Engineer: The target is a bacterial DUF5335 family protein, possibly a single domain of it.

Target sequence: MTTTEIPQKRWKQFCERISELYRGAVSIHIIGLDGRKRPVADDVPLRTVVLQKQTLCNDVVTIEAGRPDERPLQHQIVEPIRIVLRKDGESGRYNHLEIFGETGTTEIDFHPGINPALLEKLAA

Starting minibinder: LEDLSIAELLEILRELYRAKQEAMNPLVYHHRVWKAAGGRKDSAEYRAFMAARREYQAFRAAYHRVRRVLEDKRAQ

The two are predicted to dock like this:
């Protein structure tokens, strides 16, 4: 397993690349600051990941997921602090993403994992 | 800071979060006042806005620093 932190200067491009090129499903959990884990989404198609930068305060990452014929789940991470990507040693694909936000950590599992070629120069 | 327990780090984070959120109100207020006065950087309104921004950013930076320590400790 290999862990890569995405530099903050590349967060917007990273989110755009995932939105444009990844067409799989995700499972999403939230880890509270107290370490307690709860599910948000289970094996639903990822639609978008958008970083909205603010001039005054509180950048926000918005994740939208859901099947085309259903009302989408929308999950927001206020004030992202750190974005960490993990590569699965067996598949060689990025299968896990952690976004550390103001009140907790959002964990995203990709099904299938993200092809490393999609993230070239962003994760290295 | 790295010597602190997870419980101690959480208490510090709670206090820093409160301070950061409280500093946000003057930041938004003085930004609004500055823009309404014409948005000139050579103005008293700009200096007040920048002072509020510095205070907000200081609490935000401290929160981020402690948050990174917490997350690094949990990754061990």
């Amino acid at each position: 397993m290999t862990t890569t932190e995405i530099p903050q200067k590349r967060w917007k491009q990273f989110c755009e690349r995932i939105s444009e090129l990844y067409r799989g499903a995700v499972s999403i959990h939230i880890i509270g600051l107290d370490g307690r884990k709860r599910p948000v989404a289970d094996d639903v198609p990822l639609r978008t990941v958008v970083l909205q930068k603010q001039t005054l305060c509180n950048d926000v990452v918005t994740i939208e997921a859901g099947r085309p014929d259903e009302r989408p789940l929308q999950h927001q991470i206020v004030e992202p602090i750190r974005i960490v990507l993990r590569k699965d040693g067996e598949s060689g694909r990025y299968n896990h993403l952690e976004i550390f936000g103001e009140t907790g950590t959002t964990e995203i599992d990709f099904h299938p994992g993200i092809n490393p070629a999609l993230l070239e120069k962003l994760a290295a | 800071l790295e010597d602190l327990s997870i419980a101690e780090l959480l208490e510090i984070l709670r206090e820093l979060y409160r301070a950061k959120q409280e500093a946000m109100n003057p930041l938004v207020y003085h930004h609004r006042v500055w823009k309404a006065a014409g948005g000139r950087k050579d103005s008293a309104e700009y200096r007040a806005f920048m002072a509020a921004r510095r205070e907000y950013q200081a609490f935000r930076a401290a929160y981020h620093r402690v948050r990174r320590v917490l997350e690094d400790k949990r990754a061990q």

Analyst: Every structure and binding outcome here comes from computation, not from experiment.

Engineer: What happens in the first step, with binder edits L27A, Y56W and R74E?

Analyst: They are predicted to diminish binding sharply, so the starting design remains the running best. In its first helix, L27 rests against target L56. In its second, Y56 touches target C57 and hydrogen bonds to N58, while R74 hydrogen bonds to the backbone of target L33. The variant has no reliable placement on the target, so its new contacts are unknown and no single edit can be blamed.

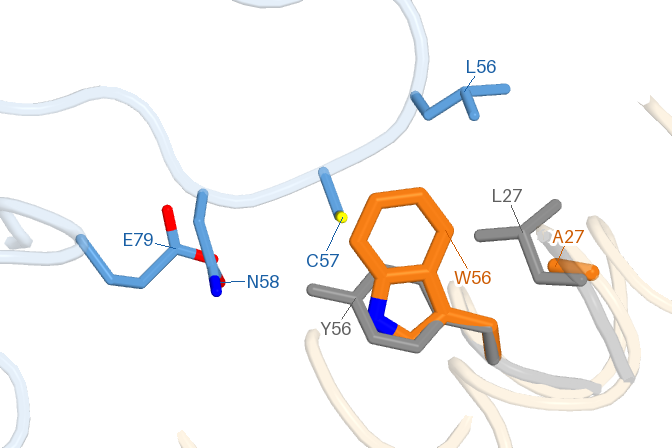
Y56W and L27A overlaid on the earlier design's pose near target L56, C57, N58 and E79, with old side chains gray, new ones orange and target residues blue. Dashes in these pictures mark polar contacts in a single prediction; the text counts only contacts that most of the models share.

Engineer: How about R60Q, R67Q and E71P?

Analyst: This is a far poorer predicted binder, and it is dropped. All three sit in the second helix. R60 forms a salt bridge with target E79, and E71 lies against target F100. R67 touches target L33 and I81 and hydrogen bonds to T105 and the G101 and G104 backbones. Again the model cannot settle on a bound arrangement. Removing two positive charges and putting proline in a helix could each contribute.

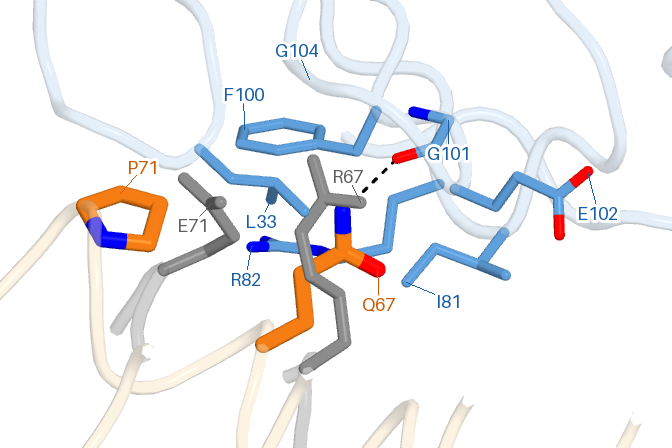
R67Q and E71P with target L33, I81, R82, F100, G101, E102 and G104.

Engineer: And E71D by itself?

Analyst: It is predicted to boost binding and becomes the running best. Aspartate keeps the charge and the contact with target F100, with a side chain one carbon shorter. It may fit that spot more comfortably, but the contacts don't explain the gain, and binder Y56 even loses its hydrogen bond to target N58.

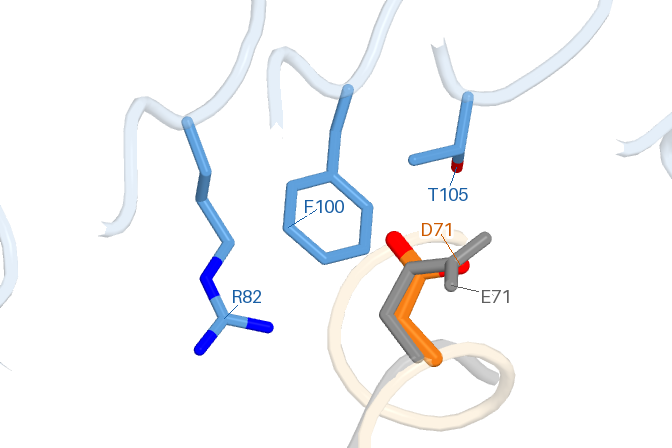
E71D with target R82, F100 and T105.

Engineer: What does D72S do next door?

Analyst: The result is expected to be a weaker binder, so D72 stays. The aspartate forms a salt bridge with target R82, whereas the short, neutral serine makes no lasting contact. That suggests the charge pair is useful.

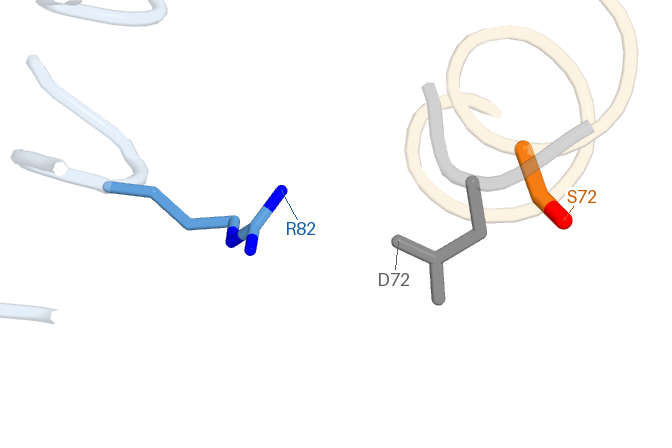
D72S with target R82.

Engineer: What about L70F, in the same helix?

Analyst: That gives a better predicted binder, and it is carried forward. Leucine only grazes target L33, while the larger phenylalanine ring packs against it, plausibly burying more of this hydrophobic loop residue. Binder R67 also gains a hydrogen bond to the backbone of target E102.

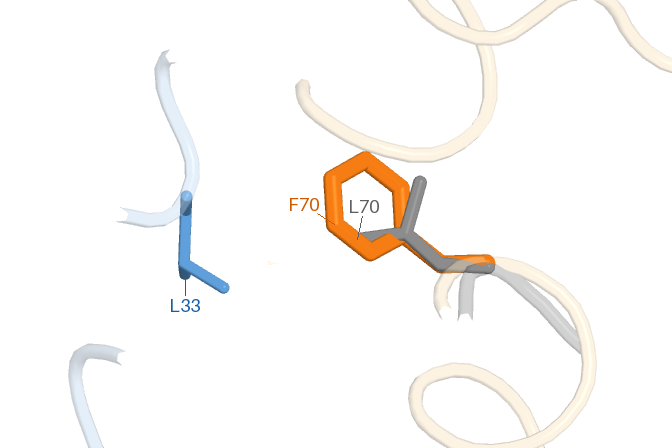
L70F with target L33.

Engineer: How does R68Y fare?

Analyst: Predicted binding is essentially unchanged, and the running best stands. Binder R68 forms a salt bridge with target E5 but also presses against the like-charged R82. Tyrosine removes that repulsion, hydrogen bonds to E5 and lies against target E5, I81 and R82. Losing the salt bridge, along with binder R67's bond to the target G104 backbone, may cancel those gains.

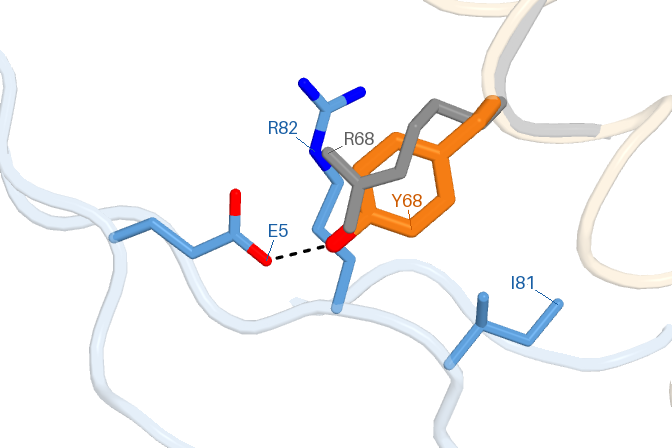
R68Y with target E5, I81 and R82.

Engineer: Suppose the step combines H31N, R67H and R68M.

Analyst: A much weaker binder is expected, and none of them is kept. N31, in the first helix, still touches target L56. M68 contacts target I81 and R82 but gives up the E5 salt bridge. H67 retains target I81 and the G101 backbone bond, but loses L33 and the E102 and G104 backbone bonds. Small gains at binder Y56, Y63 and H64 don't compensate. Histidine's shorter reach is a likely cause, though this step doesn't isolate it.

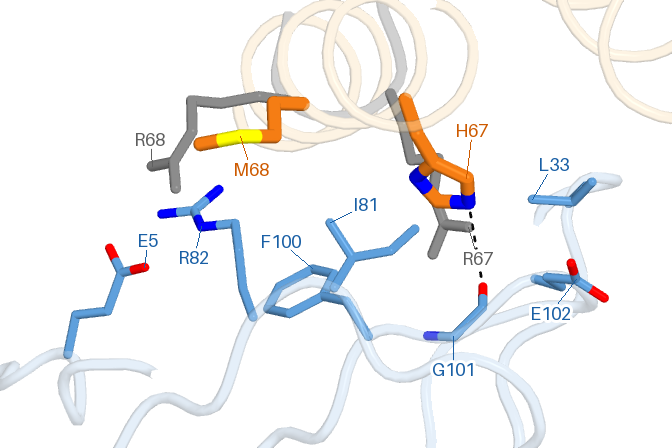
R67H and R68M with target E5, L33, I81, R82, F100, G101 and E102.

Engineer: What comes of R74Q alone?

Analyst: It is predicted to diminish binding greatly, so R74 stays. Near the end of the second helix, the arginine both hydrogen bonds to the backbone of target L33 and packs against that residue. Glutamine keeps only the hydrogen bond. Arginine's length probably matters, and its charge may too, with target D34 nearby.

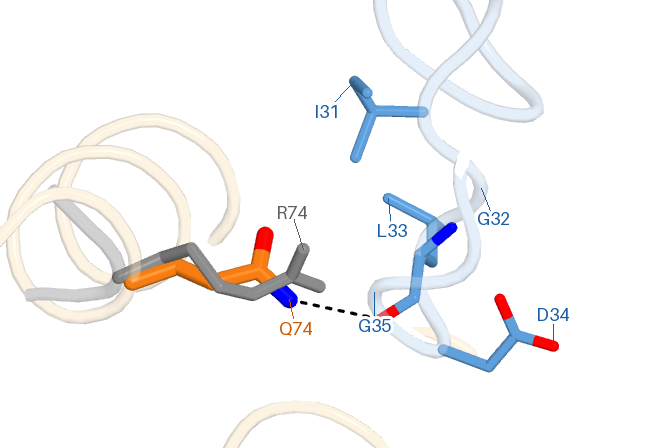
R74Q with target I31, G32, L33, D34 and G35.

Engineer: And D3H, in the binder's opening loop?

Analyst: It makes no real difference to predicted binding and isn't adopted. Neither side chain holds a contact with the target, which fits the outcome.

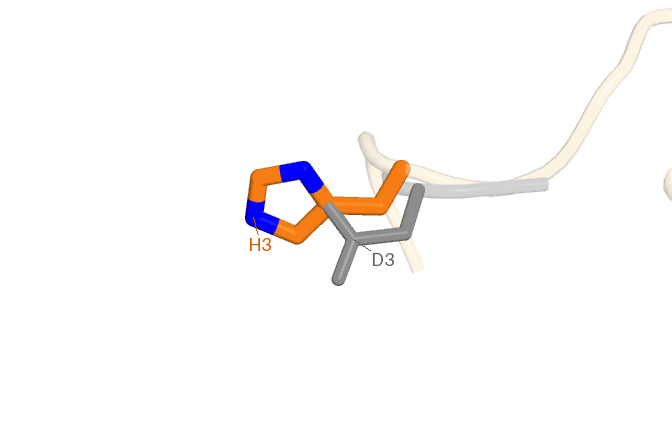
D3H, with no target residue close enough to be drawn.

Engineer: What do Y17L, V28K and R68Y do together?

Analyst: The variant is expected to bind about as well as the running best, which stays. In the first helix, L17 touches target E102 as the tyrosine does, and K28 just brushes target L56 and C57, where valine brushes L56. Y68 again swaps the target E5 salt bridge for a hydrogen bond and lies against I81 and R82. Binder K20 and M24 pick up contacts with target N58, with no net benefit.

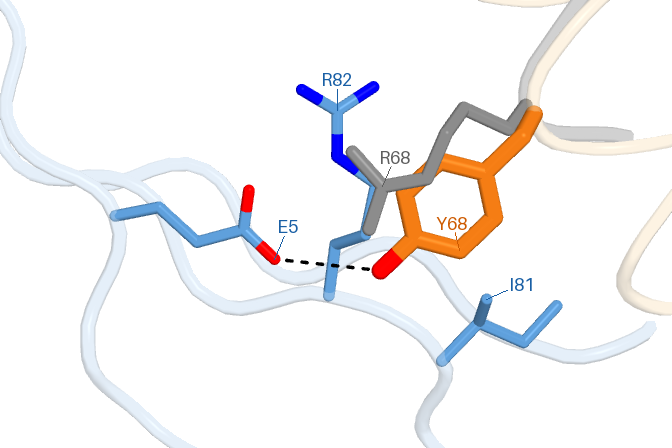
R68Y with target E5, I81 and R82.

Engineer: And Y17L and R68Y with Q57D?

Analyst: Predicted binding again holds level, so these edits are set aside. Binder position 57, in the second helix, has no stable target contact with either residue. L17 still meets target E102, and Y68 touches target I81 and R82, this time without bonding to E5. Binder K20 and Y56 gain hydrogen bonds to target N58, so extra hydrogen bonds alone don't ensure a better prediction.

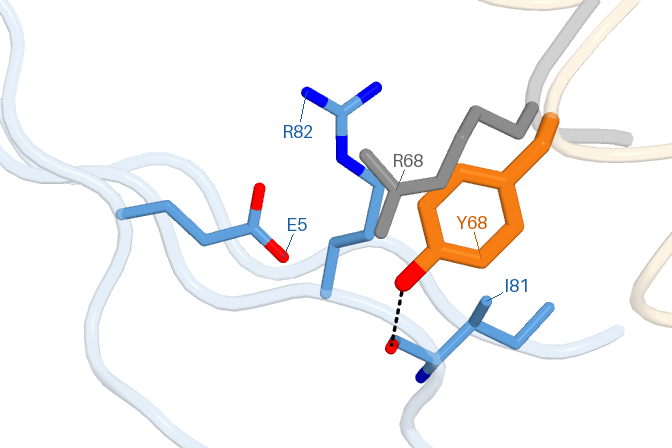
R68Y with target E5, I81 and R82.

Engineer: What about V28K on its own?

Analyst: It is neither a better nor a poorer predicted binder, and V28 stays. Valine skims target L56, and lysine skims both L56 and C57. The position seems too peripheral for this swap to matter.

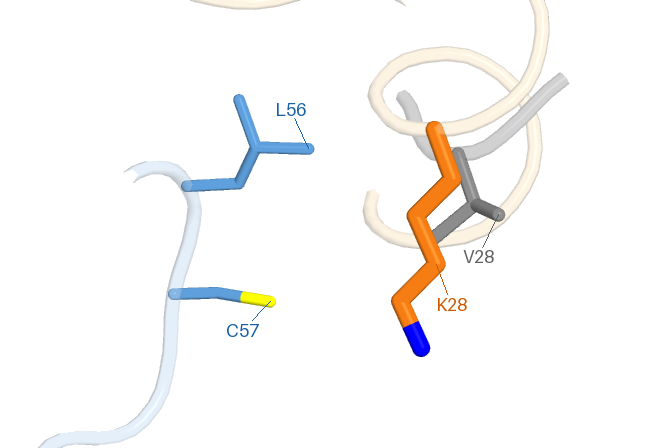
V28K with target L56 and C57.

Engineer: How do Y17L, M24E and S43T turn out?

Analyst: Together they are predicted to boost binding, and all three enter the running best. E24, in the first helix, keeps methionine's contact with target C57 and adds a hydrogen bond to N58, despite sitting near the like-charged target E102. L17 still touches E102, and loop position 43 stays clear of the target. Binder K20 gains contacts with target N58 and E79, and binder L27 reaches target C57, though R67 loses its target E102 backbone bond. A closer fit along the first helix could explain the gain, but no edit is isolated.

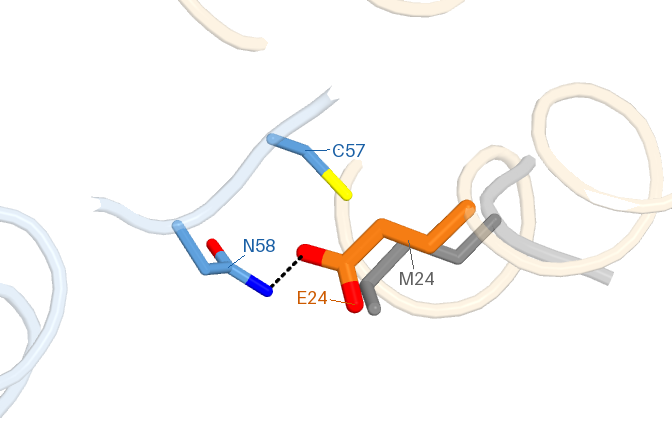
M24E with target C57 and N58.

Engineer: Does R68Y behave differently on this new background?

Analyst: No, predicted binding stays about the same, and it isn't kept. Tyrosine again exchanges the target E5 salt bridge and the repulsion from R82 for a hydrogen bond to E5 and packing on E5, I81 and R82. It looks like an even trade.

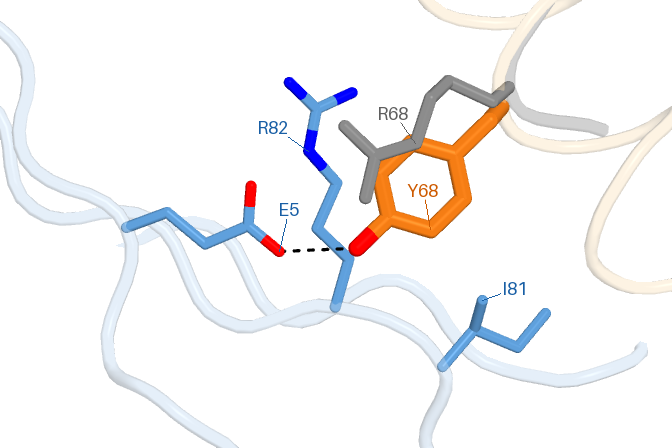
R68Y with target E5, I81 and R82.

Engineer: What if R68Y comes with D3H and L13A?

Analyst: That is expected to be a stronger binder, and it becomes the running best. Y68 makes the same contacts as in the previous step. Neither position 3 nor position 13, in the first helix, engages the target before or after. Binder Q21, Y63 and R67 all gain contacts with target E102, while R67 loses its bonds to target G104 and T105. R68Y and D3H were each neutral alone, so L13A or the combination may subtly shift the helices, but that is only an inference.

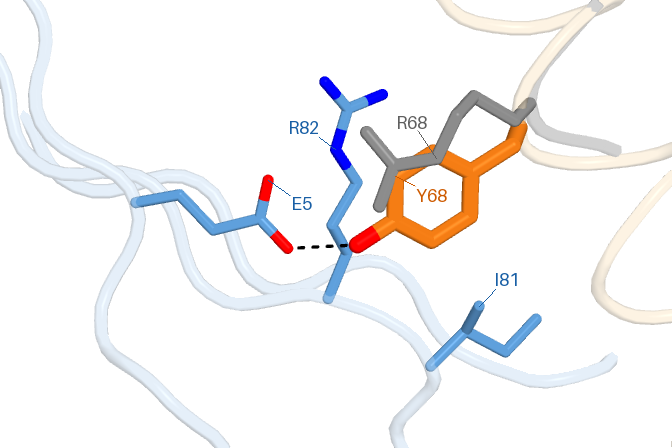
R68Y with target E5, I81 and R82.

Engineer: What about L17F, E24S and Y56M?

Analyst: They make a poorer predicted binder and are discarded. F17 reaches target N58 and E79 as well as E102. However, S24 loses target C57 and N58 and only grazes L56, while M56 leaves C57 and only grazes target T55. Binder K20 loses its packing on target E79 and its salt bridge with E102. Binder Q21 switches from E102 to target N58, and R60 gains a salt bridge with target D59. The loosened hold on C57 and E102 may outweigh the additions.

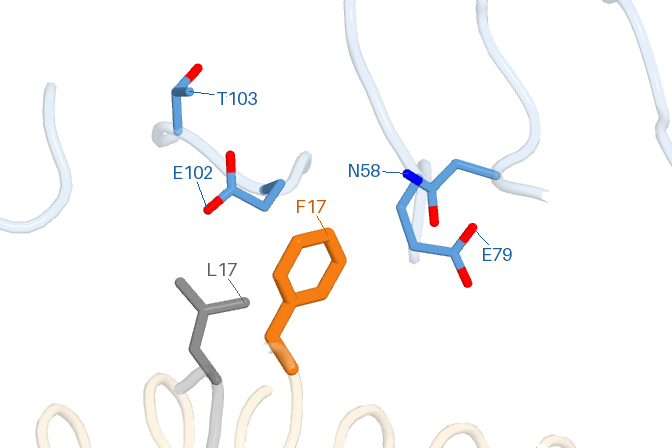
L17F with target N58, E79, E102 and T103.

Engineer: And L17F with D71E and D72L?

Analyst: This set is predicted to diminish binding severely, so the running best is unchanged. F17 and E71 keep their predecessors' contacts with target E102 and F100, but L72 gives up the target R82 salt bridge and scarcely reaches that residue. Binder Q21 and E24 lose their hydrogen bonds to target E102 and N58, though Y56 regains one to N58. Earlier single edits favored aspartate at both 71 and 72, so both replacements probably contribute.

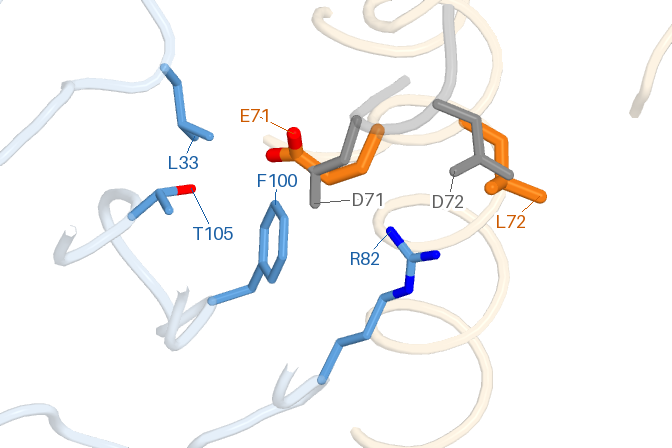
D71E and D72L with target L33, R82, F100 and T105.

Engineer: What happens with L10P, K20R and F49E?

Analyst: The variant is expected to be a far weaker binder and is not carried forward. P10 loses leucine's contact with target L33 and may distort the first helix. R20 keeps the target N58 hydrogen bond and E102 salt bridge but no longer lies against E79. In the second helix, E49 puts a charge where phenylalanine covered target L56, and hardly touches it. Binder L27 also loses target C57, and R67 its target E102 backbone bond. Lost hydrophobic packing is a plausible cause, though the edits can't be separated.

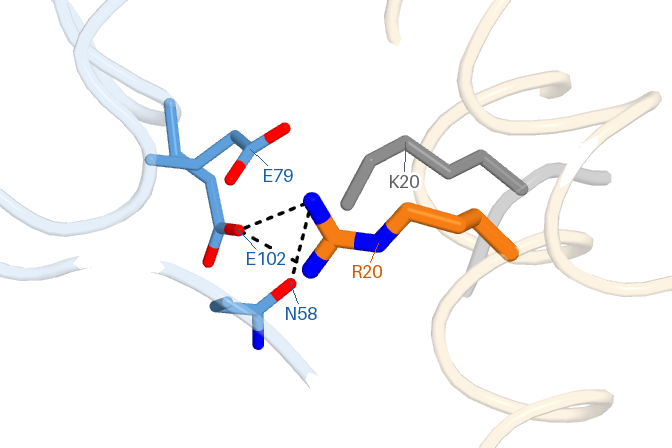
K20R with target N58, E79 and E102.

Engineer: Which design comes out best overall?

Analyst: The one carrying D3H, L13A, Y17L, M24E, S43T, R68Y, L70F and E71D. It is a far better predicted binder than the starting design, and its interface is modelled with confidence.

Final sequence: LEHLSIAELLEIARELLRAKQEAENPLVYHHRVWKAAGGRKDTAEYRAFMAARREYQAFRAAYHRVRYVFDDKRAQ

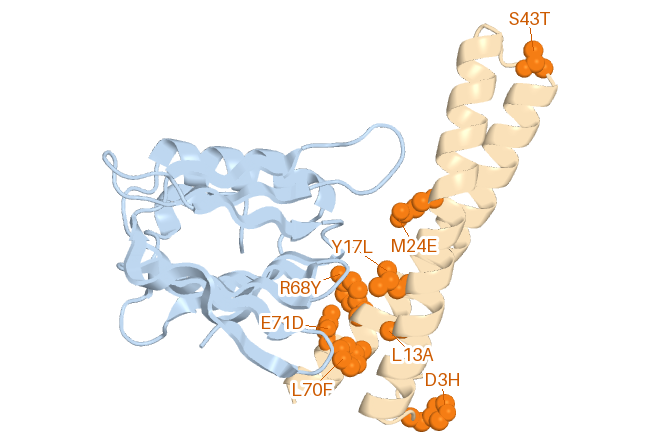
The whole final complex, with the target pale blue, the binder pale orange and side chains that differ from the start as orange spheres.

Engineer: So what does this target want from a binder?

Analyst: Single edits give the clearest evidence. The predictions favor a large hydrophobic side chain, phenylalanine, at binder position 70 and an arginine at 74, both against target L33. They favor aspartate over glutamate at 71, beside target F100, and an aspartate at 72 to pair with target R82. At 68, arginine and tyrosine serve about equally.

The combined edits give less certain support to the rest. Binder R67 supplies long reach and hydrogen bond donors for the backbone of target G101 and E102. Binder K20 and R60 supply positive charges for target E102 and E79, and E24 offers a polar partner for target N58. Binder L10 packs against target L33, while L27, H31, F49 and Y56 cover target L56 and C57 with hydrophobic or aromatic side chains.

The predictions argue against shortening the arginines at 67 and 74 or removing the charge at 72. More tentatively, they disfavor prolines within the helices and small or charged replacements for the binder's L27 and F49.